An isoleucine in a loop of FliW, a flagellar assembly factor from an Actinomycetota bacterium, was the landmark of this binding site. Beside it lay a largely hydrophobic surface of strands, bordered by acidic residues, and the binder was a 116-residue nanobody. All structures and outcomes here were computed, so statements about binding describe the quality of a predicted interface, untested by experiment.

Target sequence: MPVTDEPTPDVHAIRFPEGIPGFPHLTEFTLVEIVENGAFQLLQSLEDPDVAMVVCVPWLFFPDYAPELSDDDRDAIGLDRPEDAVVFCPVTLEPDANRVHLNLMGPFVVHRETLIGRQVVLAESGHPLRATVDLETV

Starting nanobody: QVQLQESGGGLVQAGGSLRLSCVASGRNVRFLVFVWFRQAPGKERKFVAAIMGSLTFYAESVKGRFTISRDNAKNTVHLQMNSLKPEDTAVYYCHSVEANGVTAYWGKGTQVTVSS

The two are predicted to dock like this:
Amino acid sequence: MPVTDEPTPDVHAIRFPEGIPGFPHLTEFTLVEIVENGAFQLLQSLEDPDVAMVVCVPWLFFPDYAPELSDDDRDAIGLDRPEDAVVFCPVTLEPDANRVHLNLMGPFVVHRETLIGRQVVLAESGHPLRATVDLETV
Amino acid sequence: QVQLQESGGGLVQAGGSLRLSCVASGRNVRFLVFVWFRQAPGKERKFVAAIMGSLTFYAESVKGRFTISRDNAKNTVHLQMNSLKPEDTAVYYCHSVEANGVTAYWGKGTQVTVSS
């Protein structure tokens, strides 16, 4: 991947101080819109061009989604007010189908102003690991 | 080891057409999300078009002029570029992301130059 020698502008840089699962040393990411309405984005590492995943805004598909953060998660992000949270979920796509699965149990949560975030685990709240969405009406 | 190889770039007059191809090796393209980006000199890399399963998406600046498609039999993604403008001059990069993972791949890019 041709990466510039200079850092990408920090206006869109998100920091995960603990990294993400599987990549604890990758702490700097950016979001790239790959759908004009912003429903789907690419979470791309700024440190390793070979690390990226598709993410989405969960409320576009699950308007009743209500993630509750633990005190530890809130402290790690520095989140004092829920309205300061930006939330996006990992997405997997079924081959040859217009169907995706949202990981509603493991959302990324980022403070909208500091851009510091964490991938949280909501295992005890009943949120599904694979919430299915058909994409026929995006 | 997944590798992406772009081809089809070149010099073309405004109003002309080019067809870019991105051939994947080491992975069946049906398991990948594909995105074309472009980067003009001194500018940041910008989204052009994406294909996710059977869904296609386009930047507003290219909508109606460019078409992304996937040929699973040839393990290839195409970008058909019609009605080209000097503003389309850039290096075009093929980028893919595992549909079920965090691994991404980049091509080396292909130059497109549109003269007036």
């Amino acid at each position: 991947m041709p990466v510039t020698d200079e850092p990408t502008p920090d206006v869109h840089a998100i920091r995960f101080p603990e990294g993400i699962p599987g990549f604890p040393h990758l702490t700097e990411f950016t979001l790239v819109e790959i759908v004009e309405n912003g429903a789907f984005q690419l979470l791309q590492s700024l440190e390793d061009p070979d690390v990226a995943m598709v993410v989405c805004v969960p409320w576009l598909f699950f308007p009743d989604y209500a993630p509750e953060l633990s005190d530890d998660d809130r402290d790690a992000i520095g989140l004092d007010r829920p309205e300061d949270a930006v939330v996006f979920c990992p997405v997997t796509l079924e081959p040859d189908a217009n169907r995706v699965h949202l990981n509603l149990m493991g959302p990324f949560v980022v403070h909208r102003e500091t851009l510091i975030g964490r991938q949280v685990v909501l295992a005890e709240s009943g949120h599904p690991l694979r919430a299915t969405v058909d994409l026929e009406t995006v | 080891q997944v590798q992406l190889q772009e081809s089809g770039g070149g010099l073309v007059q405004a109003g002309g057409s080019l067809r870019l191809s991105c051939v994947a090796s080491g992975r069946n393209v049906r398991f990948l999300v594909f995105v074309w980006f472009r980067q003009a000199p001194g500018k940041e890399r910008k989204f052009v078009a994406a294909i996710m399963g059977s869904l296609t998406f386009y930047a507003e600046s290219v909508k109606g002029r460019f078409t992304i498609s996937r040929d699973n039999a040839k393990n290839t993604v195409h970008l058909q570029m019609n009605s080209l403008k000097p503003e389309d001059t850039a290096v075009y990069y093929c980028h893919s992301v595992e549909a079920n993972g965090v691994t991404a791949y980049w091509g080396k890019g292909t130059q497109v130059t549109v003269s007036s």

In the starting model, the nanobody's Val35 and Phe47 met that isoleucine, target Ile34. CDR2 lay against target Val35, Phe40 and Asn98, while CDR3 made backbone hydrogen bonds to target Asp50, Ala52 and Leu93. This design served as the first lead.

## Ala104→Gly

Ala104 in CDR3 shared a backbone hydrogen bond with target Asp50 and packed against Asp50 and Ala52. With glycine there, predicted affinity was lower. The hydrogen bond survived but the packing did not, suggesting that the methyl group was useful in this setting. The starting design remained the current lead.

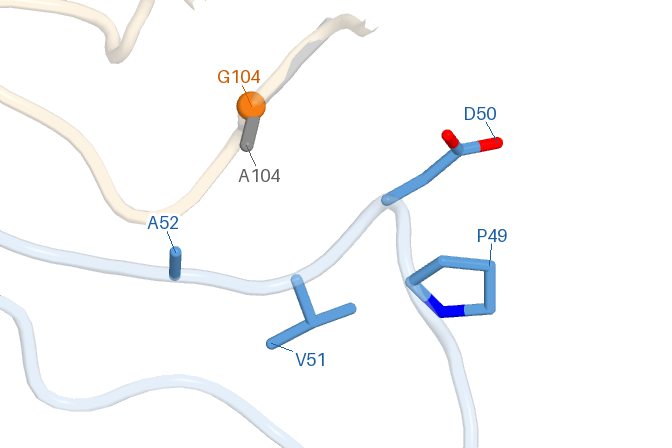
Ala104→Gly, with the old side chain in gray, the new residue in orange and target Pro49, Asp50, Val51 and Ala52 in blue. In every panel, a dashed line is a polar contact in that particular model; the text goes by what most predictions agree on, which may be fewer bonds.

## Val97→Leu

Val97, also in CDR3, rested on target Leu42, Ala52 and Met53. Lengthening it to leucine was strongly disfavored by the calculation. No reliable binding orientation emerged, so there were no new contacts to inspect, although a shortage of room against the target's strands was a plausible cause. Valine stayed.

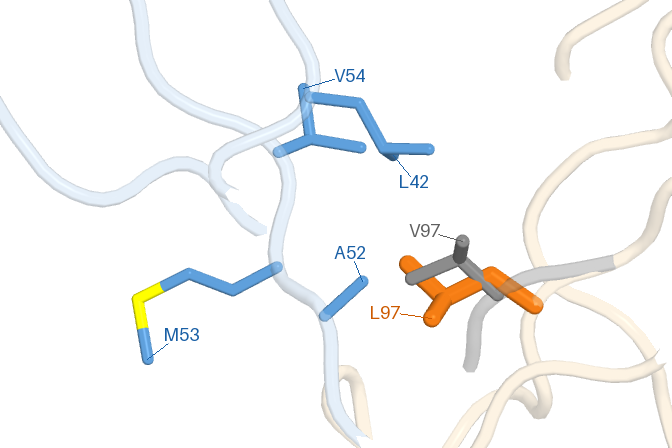
Val97→Leu beside target Leu42, Ala52, Met53 and Val54.

## Val102→Arg

This substitution replaced a CDR3 valine that touched target Phe23 and Met53 and paired its backbone with Ala52. Predicted affinity increased, and the variant became the current lead.

Arg102 still leaned on target Phe23 and now hydrogen-bonded to the backbone of Pro21. Its long aliphatic stem and polar tip probably suited that pair of neighbors. CDR1 changed too, and may have contributed: binder Leu32 gained target Val54 and Val91, while binder Arg30 exchanged its salt bridge with target Asp96 for contact with Pro95.

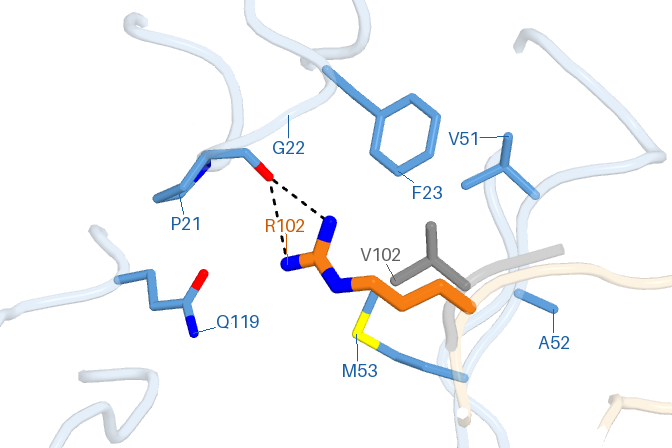
Val102→Arg among target Pro21, Phe23, Ala52, Met53 and Gln119.

## Ala99→Val

Ala99 in CDR3 met target Leu93 through both packing and a backbone hydrogen bond. The valine variant underperformed in silico and was dropped. Both interactions persisted, but the nanobody shifted, and its Leu32 lost target Val54, Val91 and Thr92. The branched side chain seemed to fit only at the expense of CDR1's seating.

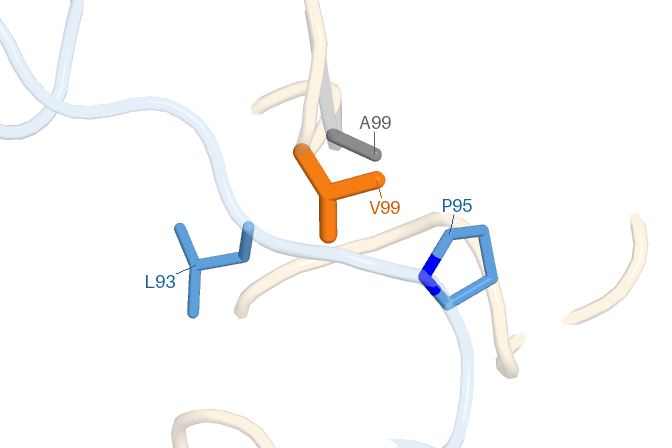
Ala99→Val next to target Leu93 and Pro95.

## Val97→Leu alongside Arg102

Leucine was tried at position 97 again, now in a lead whose valine packed only against target Ala52. Predicted affinity decreased sharply. Once more the complex could not be modelled with confidence, so the valine's sparser contacts apparently did not mean spare room. The current lead was unchanged.

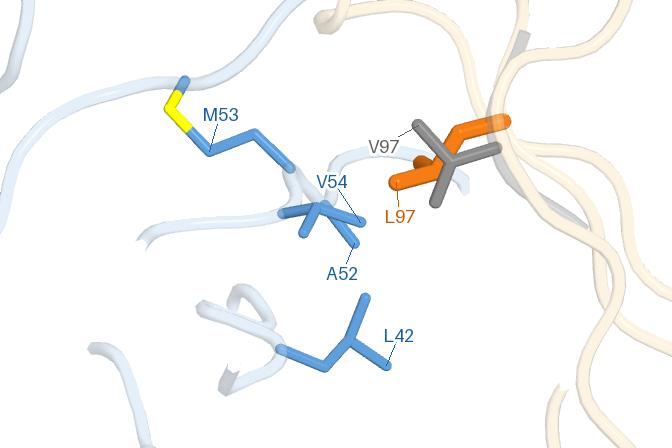
Val97→Leu with target Leu42 and Ala52 through Val54.

## Substitutions at 30, 50, 57 and 99

Arg30→Val, Ala50→Gly, Phe57→Ile and Ala99→Met came together. On the target, Arg30 had touched Pro95, Ala50 had grazed Ile34, Phe57 had covered Ile34 and Val35, and Ala99 had bonded to Leu93. The combination was predicted to impair binding and was not kept.

Ile57 spread along target Glu33 through Glu36, but Val30 and Gly50 made only glancing contact. Met99 lost the backbone bond, and binder Leu32 again left target Val54, Val91 and Thr92. Bulk at 99 was a reasonable suspect, though not an isolated one.

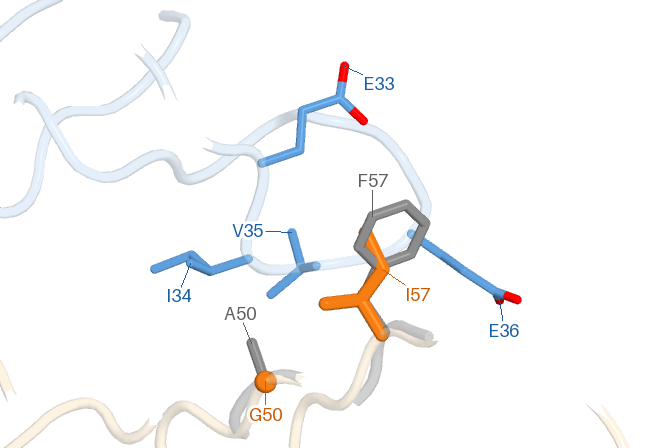
Phe57→Ile and Ala50→Gly along target Glu33, Ile34, Val35 and Glu36.

## Substitutions at 50, 55, 97 and 103

This variant combined Ala50→Trp and Leu55→Val in CDR2 with Val97→Lys and Thr103→Asn in CDR3. Leu55 had packed against target Val138 and Val97 against Ala52, whereas Ala50 only brushed target Ile34, as Thr103 did Asp50 and Ala52. Predicted affinity was far lower, and the set was discarded. The model gave no dependable placement. A lysine facing hydrophobic strands or a bulky indole beside target Ile34 could each have been responsible.

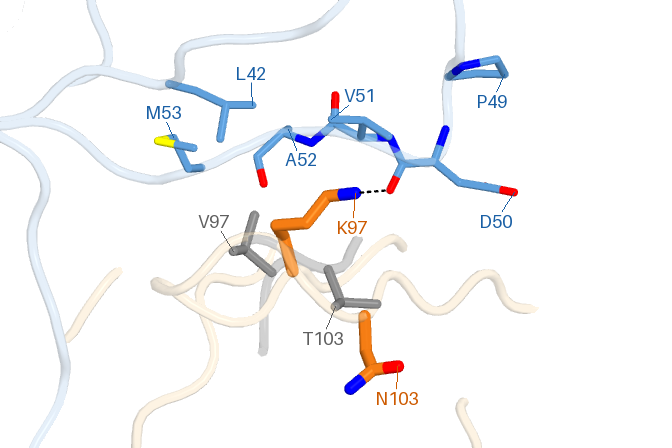
Val97→Lys and Thr103→Asn near target Leu42, Asp50, Ala52 and Met53.

## Ser54→Thr

Ser54 in CDR2 was hydrogen-bonded to target Asn98. Threonine, which adds just a methyl group, was disfavored by the calculation. It preserved the hydrogen bonding and even added packing against Asn98, so the contacts did not explain the result. Serine was retained.

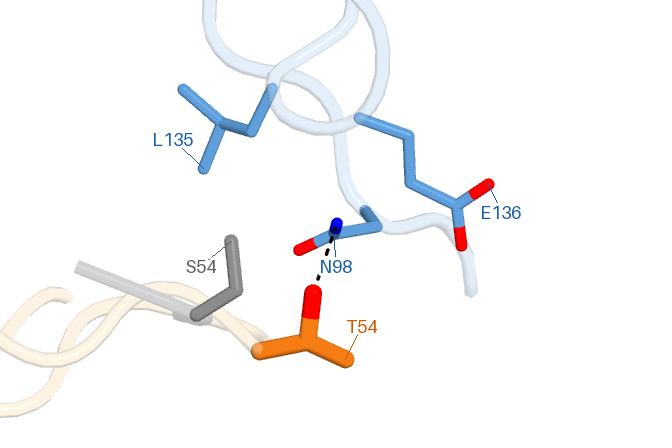
Ser54→Thr with target Asn98, Leu135 and Glu136.

## Ala59→Arg

Ala59 in CDR2 had no persistent contact with the target. Predicted affinity decreased with arginine, and alanine stayed. Arg59 found no stable partner either, but the nanobody moved: its Leu32 came off target Val54 and Val91, and its Arg30 regained the salt bridge to target Asp96. The effect was presumably indirect.

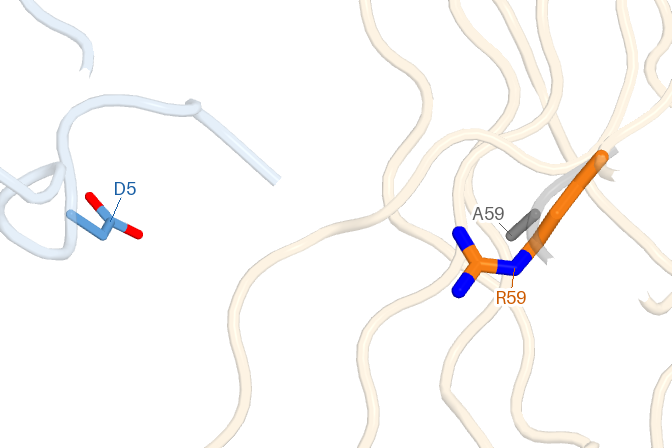
Ala59→Arg shown with target Asp5.

## Substitutions at 32, 33, 55 and 57

Leu32→Gly and Val33→Tyr in CDR1 were joined by Leu55→Ala and Phe57→Met in CDR2. Leu32 had lain across target Val54, Val91, Thr92 and Leu93, with Val33 also on Val54. Leu55 had met target Val138, and Phe57 target Ile34 and Val35.

The variant underperformed badly in silico and was set aside, with no trustworthy complex to examine. Stripping away two leucine side chains while enlarging residue 33 probably spoiled the hydrophobic fit, but the individual effects could not be separated.

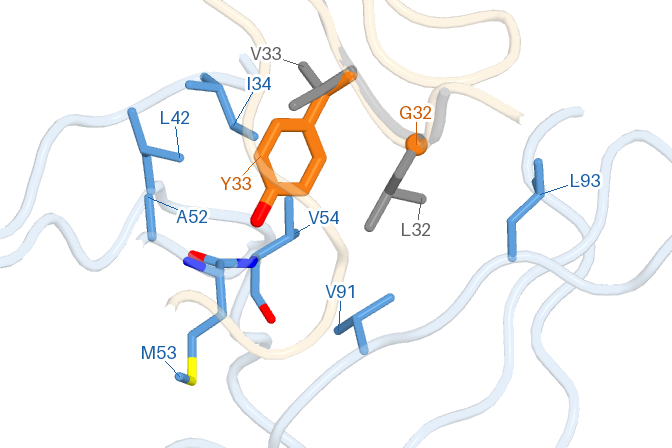
Leu32→Gly and Val33→Tyr, superposed on the lead's pose, near target Ile34, Val54, Val91 and Leu93.

## Ala99→Trp

Here the small CDR3 residue bonded to target Leu93 became tryptophan. This was predicted to impair binding severely. Trp99 touched target Thr92 and Leu93, but the backbone hydrogen bond was gone, as were binder Leu32's contacts with target Val54, Val91 and Thr92. Valine, methionine and tryptophan had all been accompanied by that same Leu32 loss, which argued for a size limit at 99. Alanine was kept.

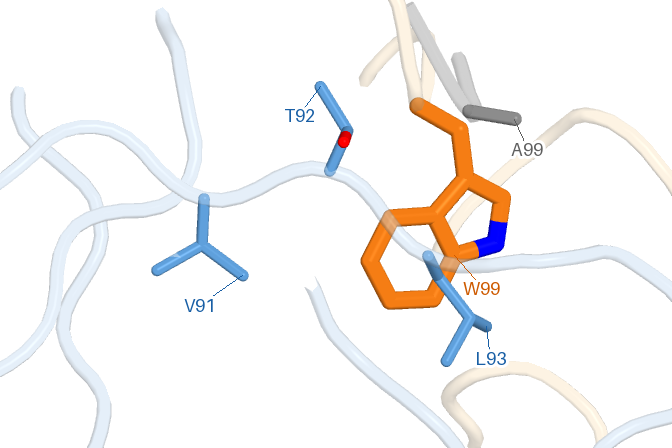
Ala99→Trp against target Val91, Thr92 and Leu93.

## Phe57→Asn

The ring of Phe57 in CDR2, which lay on target Ile34 and Val35, was exchanged for a small amide. Predicted affinity was much higher, and this variant, still carrying Arg102, became the current lead.

Asn57 hydrogen-bonded to the backbone of target Glu33 while packing along Ile34, Val35 and Glu36. Its neighbor Thr56 gained a backbone-to-backbone bond with target Glu36, and binder Val33 reached target Ile34. Even a hydrophobic stretch has polar main-chain groups, and asparagine probably let CDR2 settle close enough to pair with them.

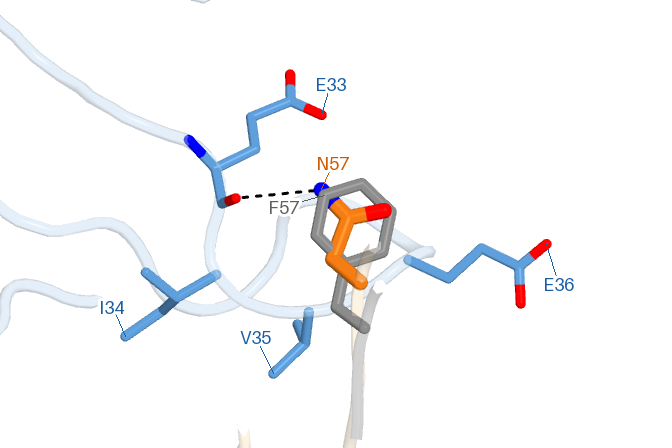
Phe57→Asn beside target Glu33, Ile34, Val35 and Glu36.

## Substitutions at 28, 30, 57 and 102

Asn28→Ser, Arg30→Lys and Arg102→Ala accompanied the reversion Asn57→Phe. In the current lead, Asn28 had no regular partner, Arg30 bonded to the backbone of target Glu94 and touched Pro95, Asn57 held target Glu33 through Glu36, and Arg102 rested on target Met53. The calculation strongly disfavored the variant, and the lead stood.

Phe57 lacked the bond to target Glu33, Lys30 only skimmed the surface, and Ser28 stayed clear of it. Ala102 packed against target Phe23 and Met53 and paired with the Ala52 backbone. Given the preceding variant, losing Asn57 was the likeliest cause.

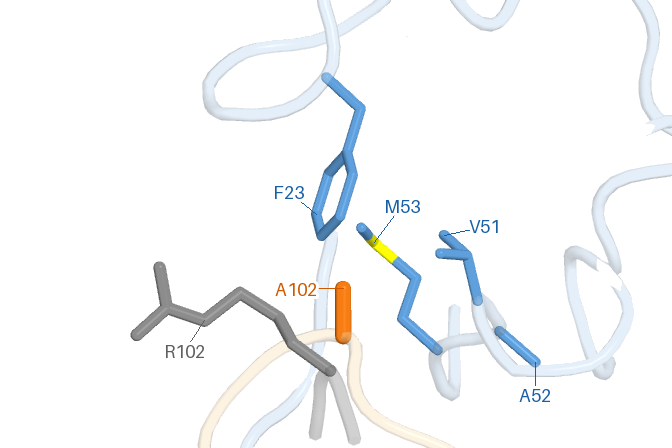
Arg102→Ala with target Phe23, Val51, Ala52 and Met53.

## Substitutions at 32, 52, 97 and 104

The substitutions were Leu32→Ile, Met52→Leu, Val97→Ser and Ala104→Ser. On the target, Leu32 had contacted Val54, Val91 and Leu93, Met52 had contacted Phe40 and Leu135, and Val97 and Ala104 had sat on Ala52 and Asp50 respectively. Predicted affinity was lower, so none was carried forward.

Ser104 added a hydrogen bond to the backbone of target Pro49. However, Ile32 traded target Val91 for Thr92, Leu52 traded target Leu135 for Val35, and Ser97 hardly reached the surface. The added polar contact may not have repaid the altered packing.

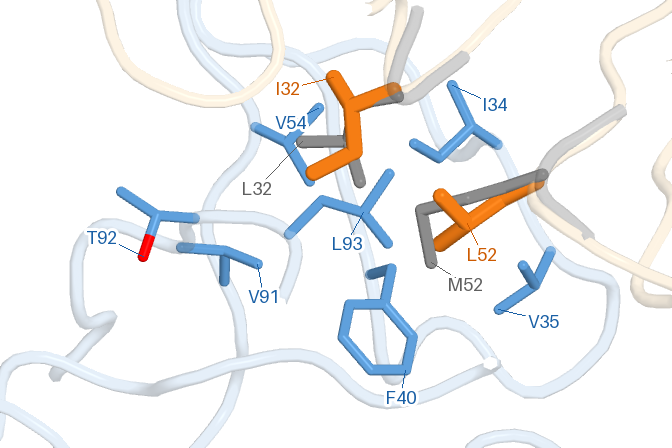
Leu32→Ile and Met52→Leu among target Val35, Phe40, Val54, Val91, Thr92 and Leu93.

## Ala104→Tyr

Ala104, still packed and backbone-bonded to target Asp50, was enlarged to tyrosine. Predicted affinity decreased steeply, leaving the lead as it was. Tyr104 reached target Leu42 and Ala52 and bonded to the Met53 backbone, but the Asp50 bond disappeared. Binder His95 also lost its bond to target Gln44, and binder Val97 its contact with Ala52. The ring appeared to make its contacts by displacing its CDR3 neighbors.

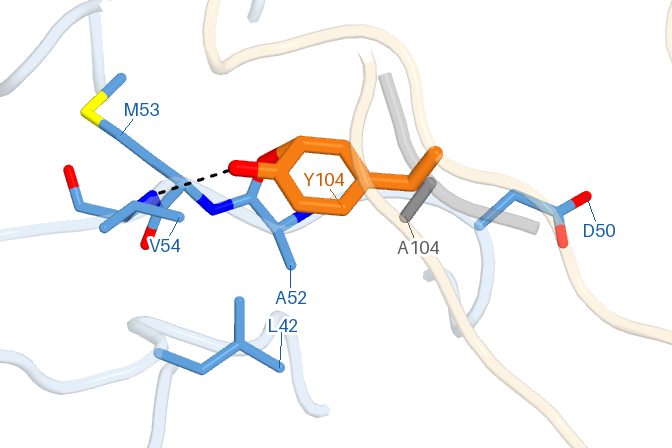
Ala104→Tyr near target Leu42, Asp50, Ala52 and Met53.

## Substitutions at 30, 35, 50 and 57

This variant carried Arg30→Gln, Val35→Tyr, Ala50→Trp and Asn57→His. Arg30 had engaged target Glu94 and Pro95. The other three had surrounded target Ile34, binder Val35 only loosely, with Asn57 also bonding to target Glu33. It underperformed by a wide margin in silico and was dropped. No convincing docked arrangement was found. Three larger rings around one isoleucine suggested crowding, although no single substitution could be blamed.

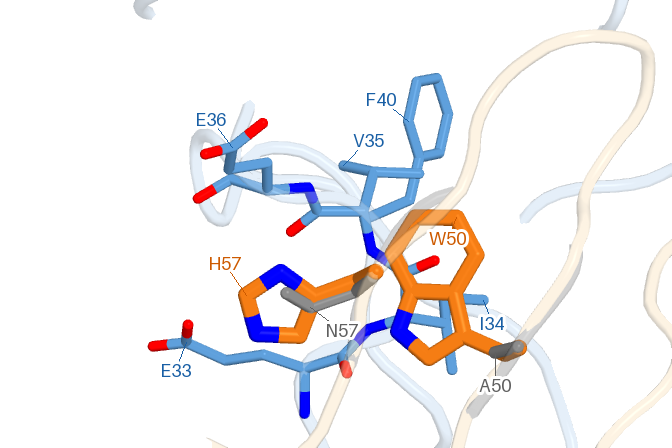
Asn57→His and Ala50→Trp, superposed on the lead's pose, with target Glu33 through Glu36 and Phe40.

## Substitutions at 29, 98, 102 and 104

Val29→Ser in CDR1 came with Glu98→Asp, Arg102→Val and Ala104→Gly in CDR3. Val29 and Glu98 had lacked lasting contacts, Arg102 had touched target Met53, and Ala104 had packed on and bonded to target Asp50. The combination was predicted to improve binding and became the current lead.

Val102 packed against target Phe23, Val51 and Met53 and restored the backbone bond to Ala52. Gly104 kept its bond to target Asp50, Asp98 brushed target Leu93, and Ser29 remained unengaged. Both Val102 and Gly104 had lost earlier single comparisons, so either the background mattered or the accompanying changes outweighed their cost.

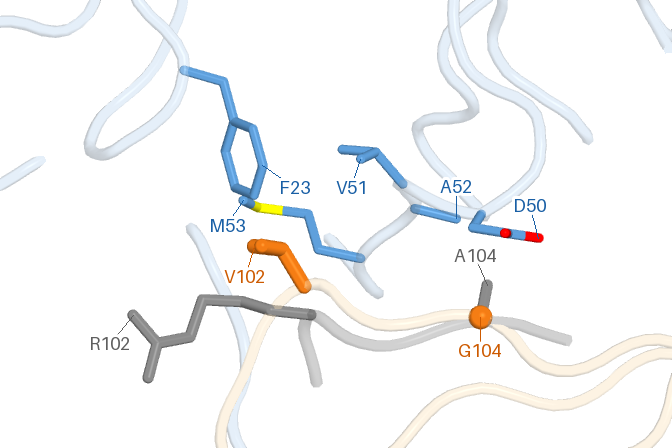
Arg102→Val and Ala104→Gly along target Phe23 and Asp50 through Met53.

## What the target wants

That last variant was the best overall, with predicted affinity far higher than the start and a confidently modelled interface. Its net substitutions were Val29→Ser, Phe57→Asn, Glu98→Asp and Ala104→Gly.

Final nanobody: QVQLQESGGGLVQAGGSLRLSCVASGRNSRFLVFVWFRQAPGKERKFVAAIMGSLTNYAESVKGRFTISRDNAKNTVHLQMNSLKPEDTAVYYCHSVDANGVTGYWGKGTQVTVSS

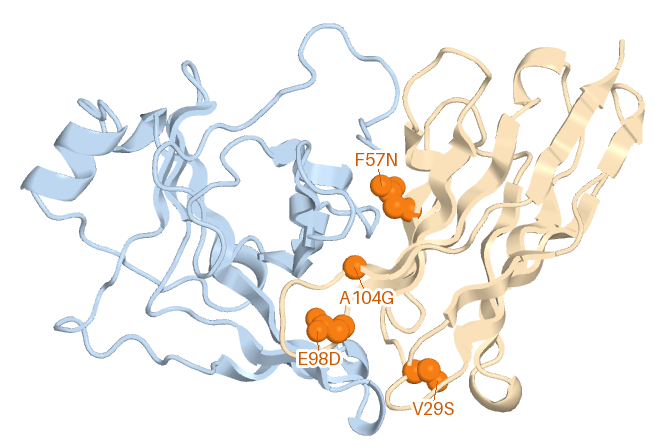
The final complex, with the target in pale blue, the nanobody in pale orange and side chains that differ from the start as orange spheres.

The predictions favored backbone pairing supported by compact hydrophobic side chains. The clearest preference was asparagine at binder position 57, bonding to target Glu33 while Thr56 paired with target Glu36. Binder Val33, Ala50 and Met52 enclosed target Ile34, and Leu32 covered target Leu93, Pro95 and Leu135. Binder Phe47, His95 and Trp106, never varied, met target Val32, Gln44 and Pro49 respectively.

In CDR3, the calculations favored valine at 97, alanine at 99, and alanine or glycine at 104 depending on context, preserving the backbone bonds to target Leu93 and Asp50. Position 102 accepted arginine or valine, each offering aliphatic surface near target Phe23 and Met53.

They disfavored larger residues at 97, 99 and 104, and combinations that put bulky rings around target Ile34. The salt bridge from binder Arg30 to target Asp96 appeared in favored and disfavored variants alike and was a poor guide. Extra side-chain contacts did not raise predicted affinity when they cost the backbone pairing at 99 or 104.